The binder covered a mixed surface on the abasic site processing protein of a Gemmatimonadaceae bacterium, where helices, strands and loops brought charged side chains together with hydrophobic ones. The binder was a nanobody of 114 residues, numbered here sequentially along the chain. Every structure and every gain, loss or tie described below was a computational estimate, not a measurement.

Target sequence: MCGRATIIETGESIPDRFSFSERTNSYSIFRPRYNLSPRQDILVIHVDPETARPTLRAMHWNFVPGHLRGADEVARFDREYSTFNARLERASSAPTFRSAWRRQRCLVIVDGIIEWTGAKGSRVPYRIRRPDGAPFAMAGLWDRWQGVDGDPLWSCTVIVGAADEWFGRYHHRMARLLEPEQYERWLDPALTDASAVQALLEEHPYPMETLVADRISPRVNNPGYDAADCITPVAG

Starting nanobody: QVQLVESGGGLVQAEGSLRLSCLVSGDGFYTNSVGWYRQAPGKQREFVARIRSDGSIKYADSVRGRFTISKDNSKKTLYLQMGSLQPEDTAVYYCRLASFLDYWGQGTQVTVSS

Backbone model:
């Protein structure tokens, strides 16, 4: 289950592969994160419903449906349901995600995925990343709740499926990563056919074997610990 | 977990000034609306001022021109500079972070003597 991530290089510059997106204030002031957990803010590119342009902003990493009625219902939903992952096998039909599957897809931007590997009681955390350390995109879904006083609240989920052979060495579920050539089609709100959306993810598998895995400090076990030494490779 | 801790309240004479601070720990300070509310004895909690995630600011009519809201992102601190204070400004002042879970501080007392 993809539930921990890193994003180190943030703020004023955007990597070339994401230069098609427009910056927001929440991106410009986003601080580096070394142990990012669900219900925290995560960087996302989506097509902004007001401007119709690809937009890079921070969103709450736990999907909250935009149709919920009132602040109390929204708060209960976010507290009671863990929607920071959406199962690839069910997302197109599940009540929580099916509307977003059709029109509200996004790219969730990280530079590392943290997984725990090994026998119960002796699991070892690994940070899985590109060899060059550059950010990459996980397929996701987003929603907007209008909020009290008209200040919208944005939320997202990461689409997770069965691991391939390489990633299966670390965990049996993996985020669906996208290649840059897929970004425009994935984000396009005019692509509304659920089968075509599914096919885009299934016909273009990311070459997960090109990634590397660093063994990292068990300090990351504590979700409250978020410092640069979280990602320093360790021997062992 | 988000926590909000207000400080800077106290006793001040009419026409005086105070600066309130709210230290926000946890996530969401940058992506949510943050603001100040107040509650006078025997009255309902009322809006004072807020900053939205896009930076836009709103004030209650009763404080416009006298109070200034600001925030320091590096310190994760929300401020309320209160000037030209009147006895009617006497209240407990609360910091709020308006996320999916609505968070409030414990409050800080402001008393304006005539």

In the starting model, the binder's CDR1 lay across target residues I29, R31, R33, Q40 and D41, and CDR2 reached N25, D149 and D151. In CDR3, F100 nestled among the target's H60, V64, V74, D78, L153, W154 and S155. Each candidate was made from the best design so far, called the reference, and compared with it. All swaps were in the binder.

## Candidate 1: G28→K

G28, in CDR1, only grazed the target's D41. With G28→K, the nanobody was predicted to be a better binder than the starting design. The lysine formed a salt bridge with D41 and hydrogen bonds to the target's H60 and the backbone of R39. A long, positively charged side chain could reach partners that glycine could not, which probably outweighed some contacts lost elsewhere. This candidate became the reference.

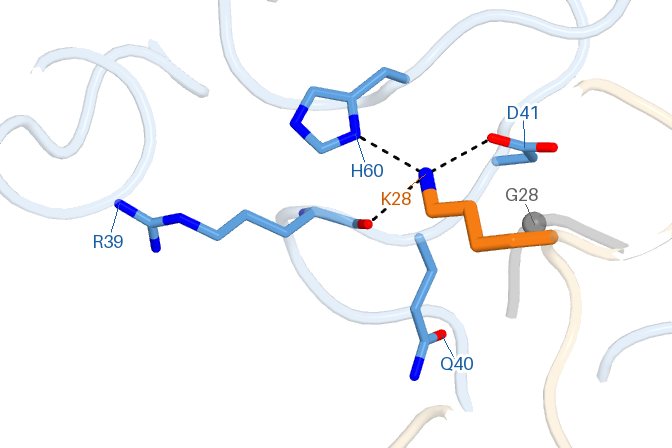
G28→K beside target residues R39, Q40, D41 and H60, with the old side chain in gray, the new one in orange and the target's residues in blue. In every panel, a dashed line is a polar contact in that particular model; the discussion ignores those that don't recur across predictions.

## Candidate 2: Y30→I/S53→I

Y30 in CDR1 rested against the target's I29 and hydrogen-bonded to R31, while S53 in CDR2 hydrogen-bonded to the target's D151. The Y30→I/S53→I variant was expected to bind far more weakly than the reference, and it could not be placed reliably on the target. Both swaps removed a hydroxyl group, so lost hydrogen bonds were a possible cause, but neither swap could be singled out. The pair was set aside.

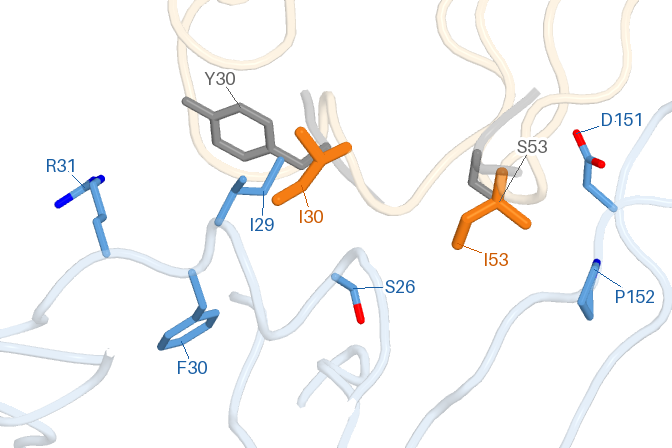
S53→I and Y30→I with target residues S26, I29, F30, R31, D151 and P152.

## Candidate 3: D27→T/L101→Q

D27 in CDR1 formed a salt bridge with the target's R33, leaned on Q40 and hydrogen-bonded to the backbone of D41, close to that residue's like charge. L101 in CDR3 lay against the target's A75. Taken together, D27→T/L101→Q appeared neutral for predicted binding.

T27 kept only a faint contact with D41, whereas Q101 stayed against A75 and hydrogen-bonded to its backbone and to D78 and R79. Gains at one site may have offset losses at the other, or neither may have mattered much. The reference stood.

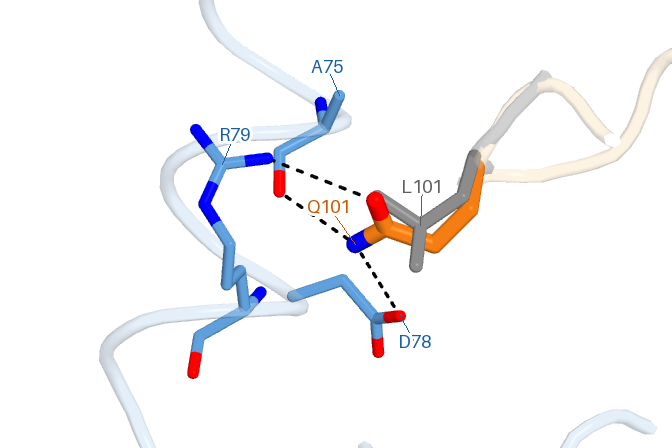
L101→Q with target residues A75, D78 and R79.

## Candidate 4: N32→S/L101→E

N32 in CDR1 only brushed the target's D151 and L153, and L101 again lay against A75. The model made N32→S/L101→E a likely better binder than the reference.

S32 remained at the fringe of D151. E101 gained a salt bridge with the target's R79, although it also came near the negative charge of D78, and the binder's K28 settled against D41. The salt bridge was a plausible contributor, but the gain could be credited only to the pair. Both swaps were carried forward.

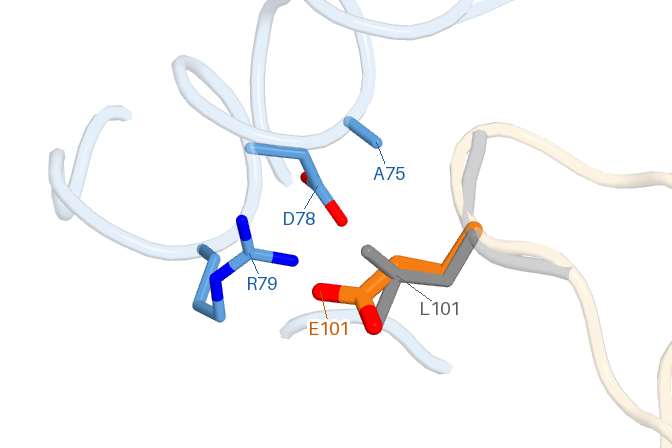
L101→E with target residues A75, D78 and R79.

## Candidate 5: K28→S/S32→N/E101→L

K28 engaged the target's R39, D41 and H60, S32 skimmed D151, and E101 paired with R79. The K28→S/S32→N/E101→L variant was predicted to show much weaker binding than the reference, and no dependable complex emerged. These swaps undid candidate 4 and removed the lysine too. Losing salt bridges in both CDR1 and CDR3 may have been the cause, though their shares could not be separated. The reference was retained.

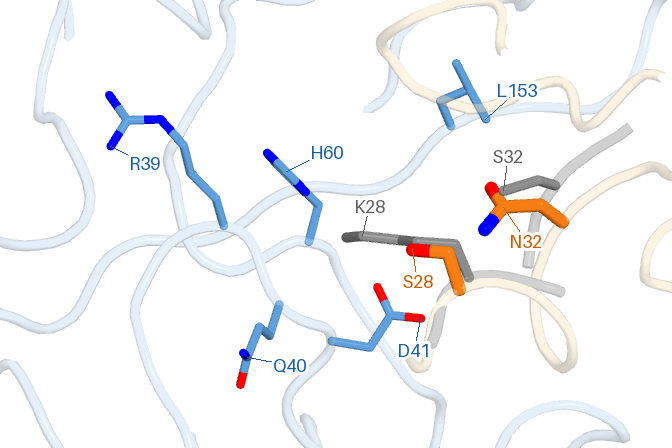
K28→S and S32→N with target residues R39, Q40, D41, H60 and L153.

## Candidate 6: S33→G

S33 in CDR1 hydrogen-bonded through its backbone to the target's D151. Taken on its own, S33→G appeared to disfavor binding in the model. Glycine kept that bond, but the binder's F100 lost contact with V64, W154 and S155 while picking up A75. Glycine allows a backbone more freedom, and in this design it may have indirectly unsettled F100. The swap was not adopted.

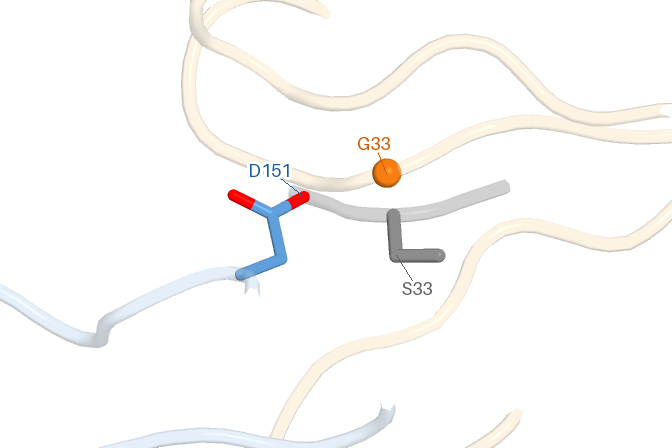
S33→G with target residue D151.

## Candidate 7: Y30→I

In the reference, Y30 rested against the target's I29 and no longer bonded to R31. Y30→I gave a nanobody predicted to be on par with the reference. Isoleucine touched both S26 and I29, suggesting that a smaller hydrophobic side chain could serve this helical patch about as well as a ring. The reference kept its tyrosine.

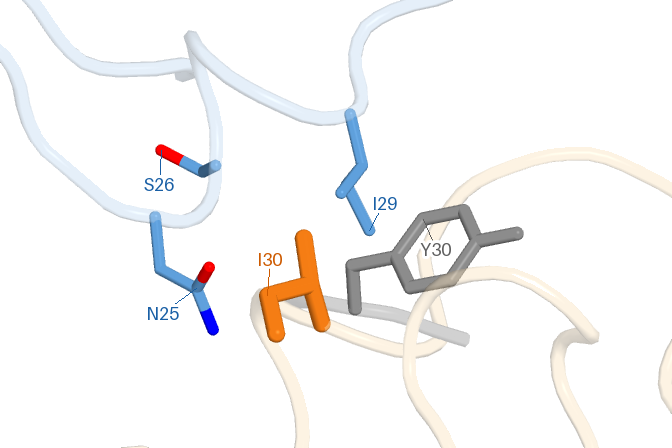
Y30→I with target residues N25, S26 and I29.

## Candidate 8: Y30→I/S53→I/E101→V

Y30 lay on the target's I29, S53 hydrogen-bonded to D151 through both backbone and side chain, and E101 sat between the attraction of R79 and the repulsion of D78. The Y30→I/S53→I/E101→V variant was expected to show stronger binding than the reference.

I30 met S26 and I29, and I53 kept the backbone bond while laying its side chain against D151. V101 gave up the salt bridge, escaped the like charge and made contact with A75. Closer nonpolar contact may have repaid the lost polar bonds. The same isoleucines had fared very badly in candidate 2, where positions 32 and 101 differed, so their effect seemed to depend on the surrounding sequence. All three swaps entered the reference.

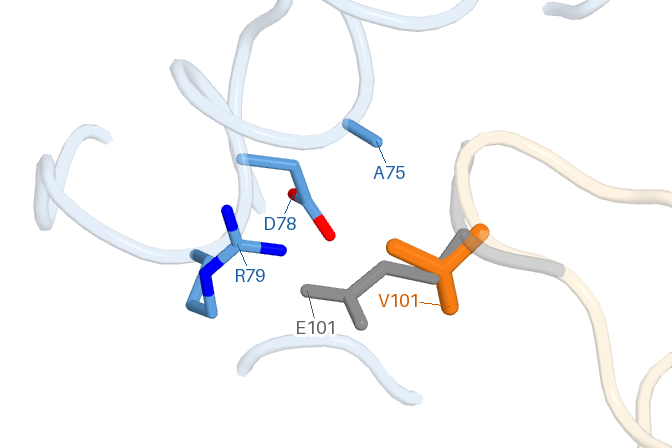
E101→V with target residues A75, D78 and R79.

## Candidate 9: K28→S

K28 lay along the target's Q40 and D41, with its salt bridge to D41 and hydrogen bonds to H60 and the R39 backbone. By itself, K28→S appeared to disfavor predicted binding strongly, leaving no trustworthy placement of the nanobody. Serine is short and uncharged, and presumably could not sustain that network. This swap alone might therefore have accounted for candidate 5. Lysine stayed.

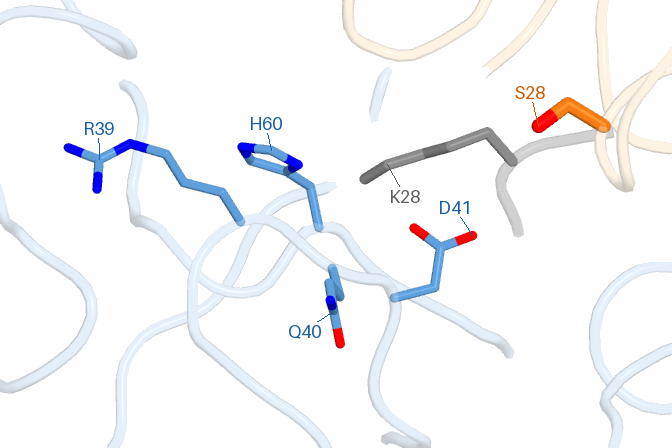
K28→S with target residues R39, Q40, D41 and H60.

## Candidate 10: D27→W

D27 still paired with the target's R33 and touched Q40 and the D41 backbone. D27→W made the nanobody a far poorer predicted binder than the reference, with no convincing bound structure. Threonine had also given up the salt bridge in candidate 3 without such a collapse, albeit alongside another swap. The bulk of tryptophan was thus a likelier problem than lost charge alone. The swap was discarded.

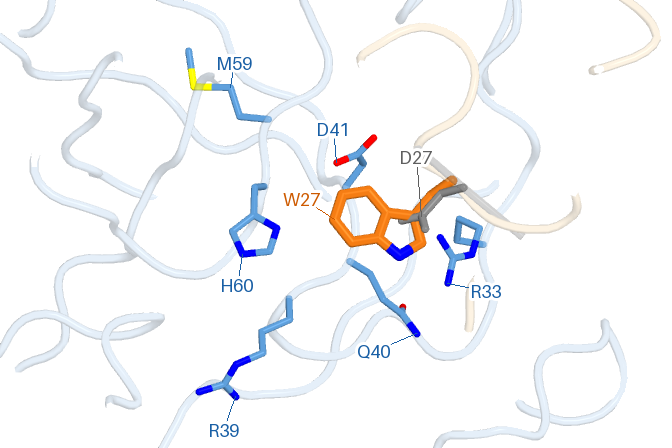
D27→W, laid onto the earlier design's pose, with target residues R33, R39, Q40, D41, M59 and H60.

## Candidate 11: D27→H/S33→K

D27 held the same contacts, while the binder's S33 now only skirted the target's D151. The D27→H/S33→K variant was computed to bind much more weakly than the reference, and its position on the target was uncertain. Although lysine might seem a natural partner for D151, both swaps added bulk, and either could have crowded CDR1. Neither was kept.

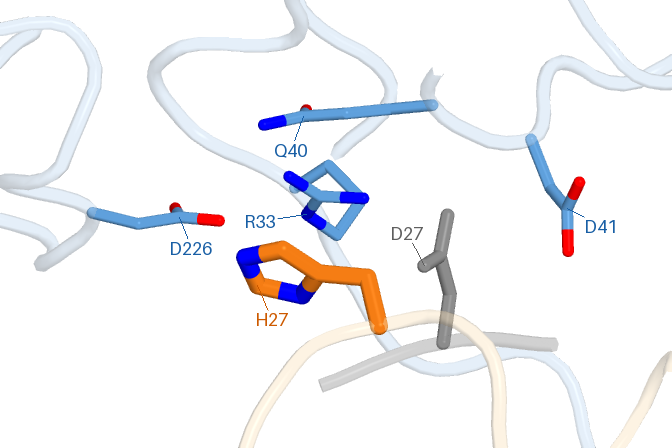
D27→H with target residues R33, Q40, D41 and D226.

## Candidate 12: S33→N/S99→R

The binder's S33 lightly touched the target's D151, and S99 in CDR3 did the same at L153. As a pair, S33→N/S99→R appeared to disfavor binding heavily in the prediction, which gave no reliable complex. The slight original contacts did not explain so large a loss, though the larger side chains may have lacked room. The reference was unchanged.

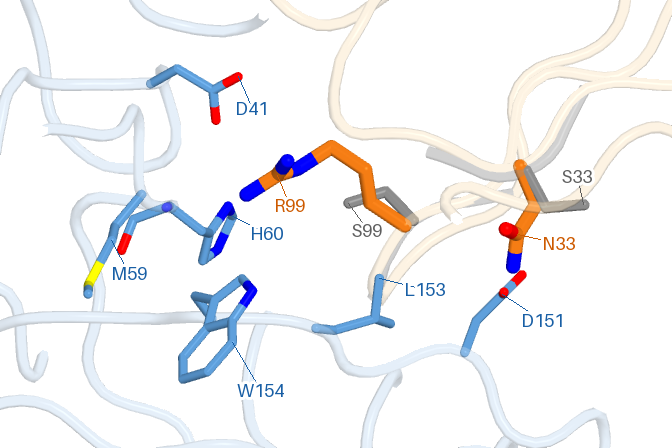
S99→R and S33→N, laid onto the earlier design's pose, with target residues D41, M59, H60, D151, L153 and W154.

## Candidate 13: S33→L/F100→Y

S33 sat at the edge of the target's D151, and F100 occupied the largely hydrophobic pocket that included V64, V74, L153 and W154. With S33→L/F100→Y, the nanobody was predicted to be a much poorer binder than the reference, and its docking was unresolved. A buried hydroxyl is costly unless it finds a partner, so tyrosine may have suited the pocket poorly. However, position 33 had been enlarged too, and that could equally have been responsible. Both swaps were dropped.

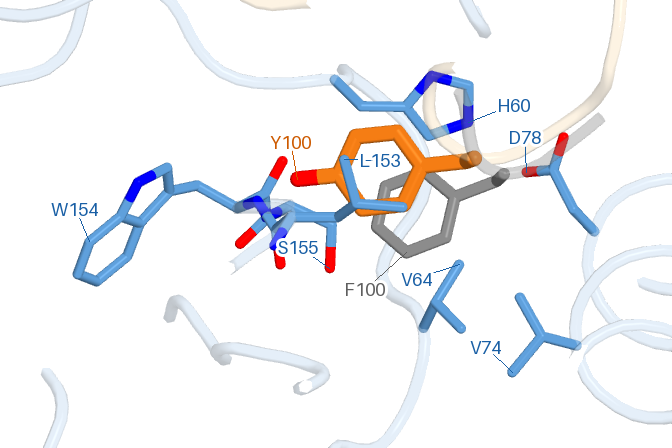
F100→Y, laid onto the earlier design's pose, with target residues H60, V64, V74, D78, L153, W154 and S155.

## Candidate 14: S33→G

S33 had only marginal contact with the target's D151, without the backbone bond it had made in the reference for candidate 6. This time the S33→G variant was expected to show stronger binding than the reference.

Glycine hardly touched D151 either, so the contacts did not explain the gain. Unlike in candidate 6, F100 kept its partners. Positions 30, 53 and 101 had changed in between, and the value of glycine apparently depended on that setting. This candidate became the reference.

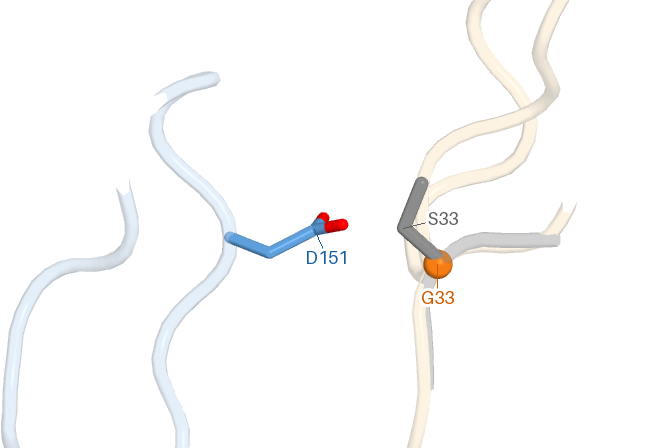
S33→G with target residue D151.

## Candidate 15: I53→V/S99→P

I53 met the target's D151 with both its side chain and a backbone hydrogen bond, while S99 just reached L153. In combination, I53→V/S99→P appeared to disfavor predicted binding sharply, and no credible binding arrangement was found. Valine is only slightly shorter than isoleucine, whereas proline restricts the backbone and could have distorted CDR3 next to F100. The pair did not isolate that effect, and the reference stood.

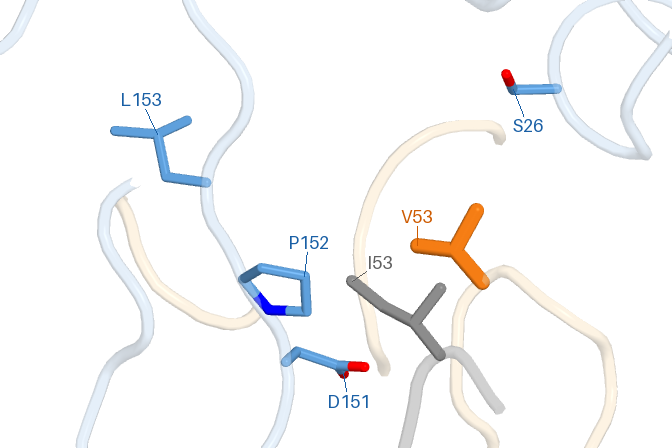
I53→V with target residues S26, D151, P152 and L153.

## Candidate 16: I53→A

I53 again lay against the target's D151 and bonded to it through the backbone. I53→A gave a nanobody modelled as a poorer binder than the reference. Alanine preserved the hydrogen bond but lost the side-chain contact, suggesting that the reach of isoleucine contributed in this design. Isoleucine was retained.

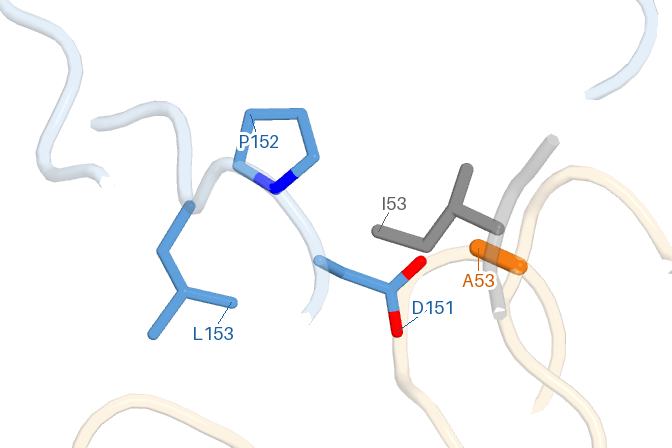
I53→A with target residues D151, P152 and L153.

## What the target favored

The best design was candidate 14, which carried G28→K/Y30→I/N32→S/S33→G/S53→I/L101→V and was predicted, with a confidently modelled interface, to bind far better than the starting nanobody.

Final sequence: QVQLVESGGGLVQAEGSLRLSCLVSGDKFITSGVGWYRQAPGKQREFVARIRIDGSIKYADSVRGRFTISKDNSKKTLYLQMGSLQPEDTAVYYCRLASFVDYWGQGTQVTVSS

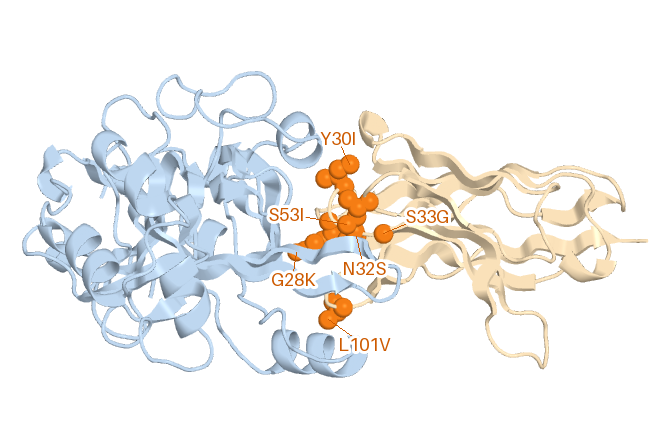
The whole final complex, with the target in pale blue, the binder in pale orange and the side chains that differ from the start as orange spheres.

The predictions most clearly favored a long, positive side chain at binder position 28, where lysine engaged the target's R39, D41 and H60. Beside it, the binder's D27 paired with the target's R33, and T31 bonded to D41. In CDR2, R50 and R52 engaged the target's D149, and isoleucine at 53 served better than alanine against D151. F100 filled the hydrophobic pocket in CDR3's part of the site, although it was never varied alone, and T31, R50 and R52 were never varied at all.

Other positions were more permissive. Tyrosine or isoleucine at binder position 30 suited the target's I29, and position 101 accommodated polar and nonpolar residues, ending with valine against A75. The best design had small residues at 32 and 33, with glycine at 33 helping in one background and hurting in another.

The predictions argued against serine at 28 and tryptophan at 27. More tentatively, because these swaps came only in pairs, they also disfavored histidine at 27, larger side chains at 33, arginine or proline at 99, and tyrosine at 100.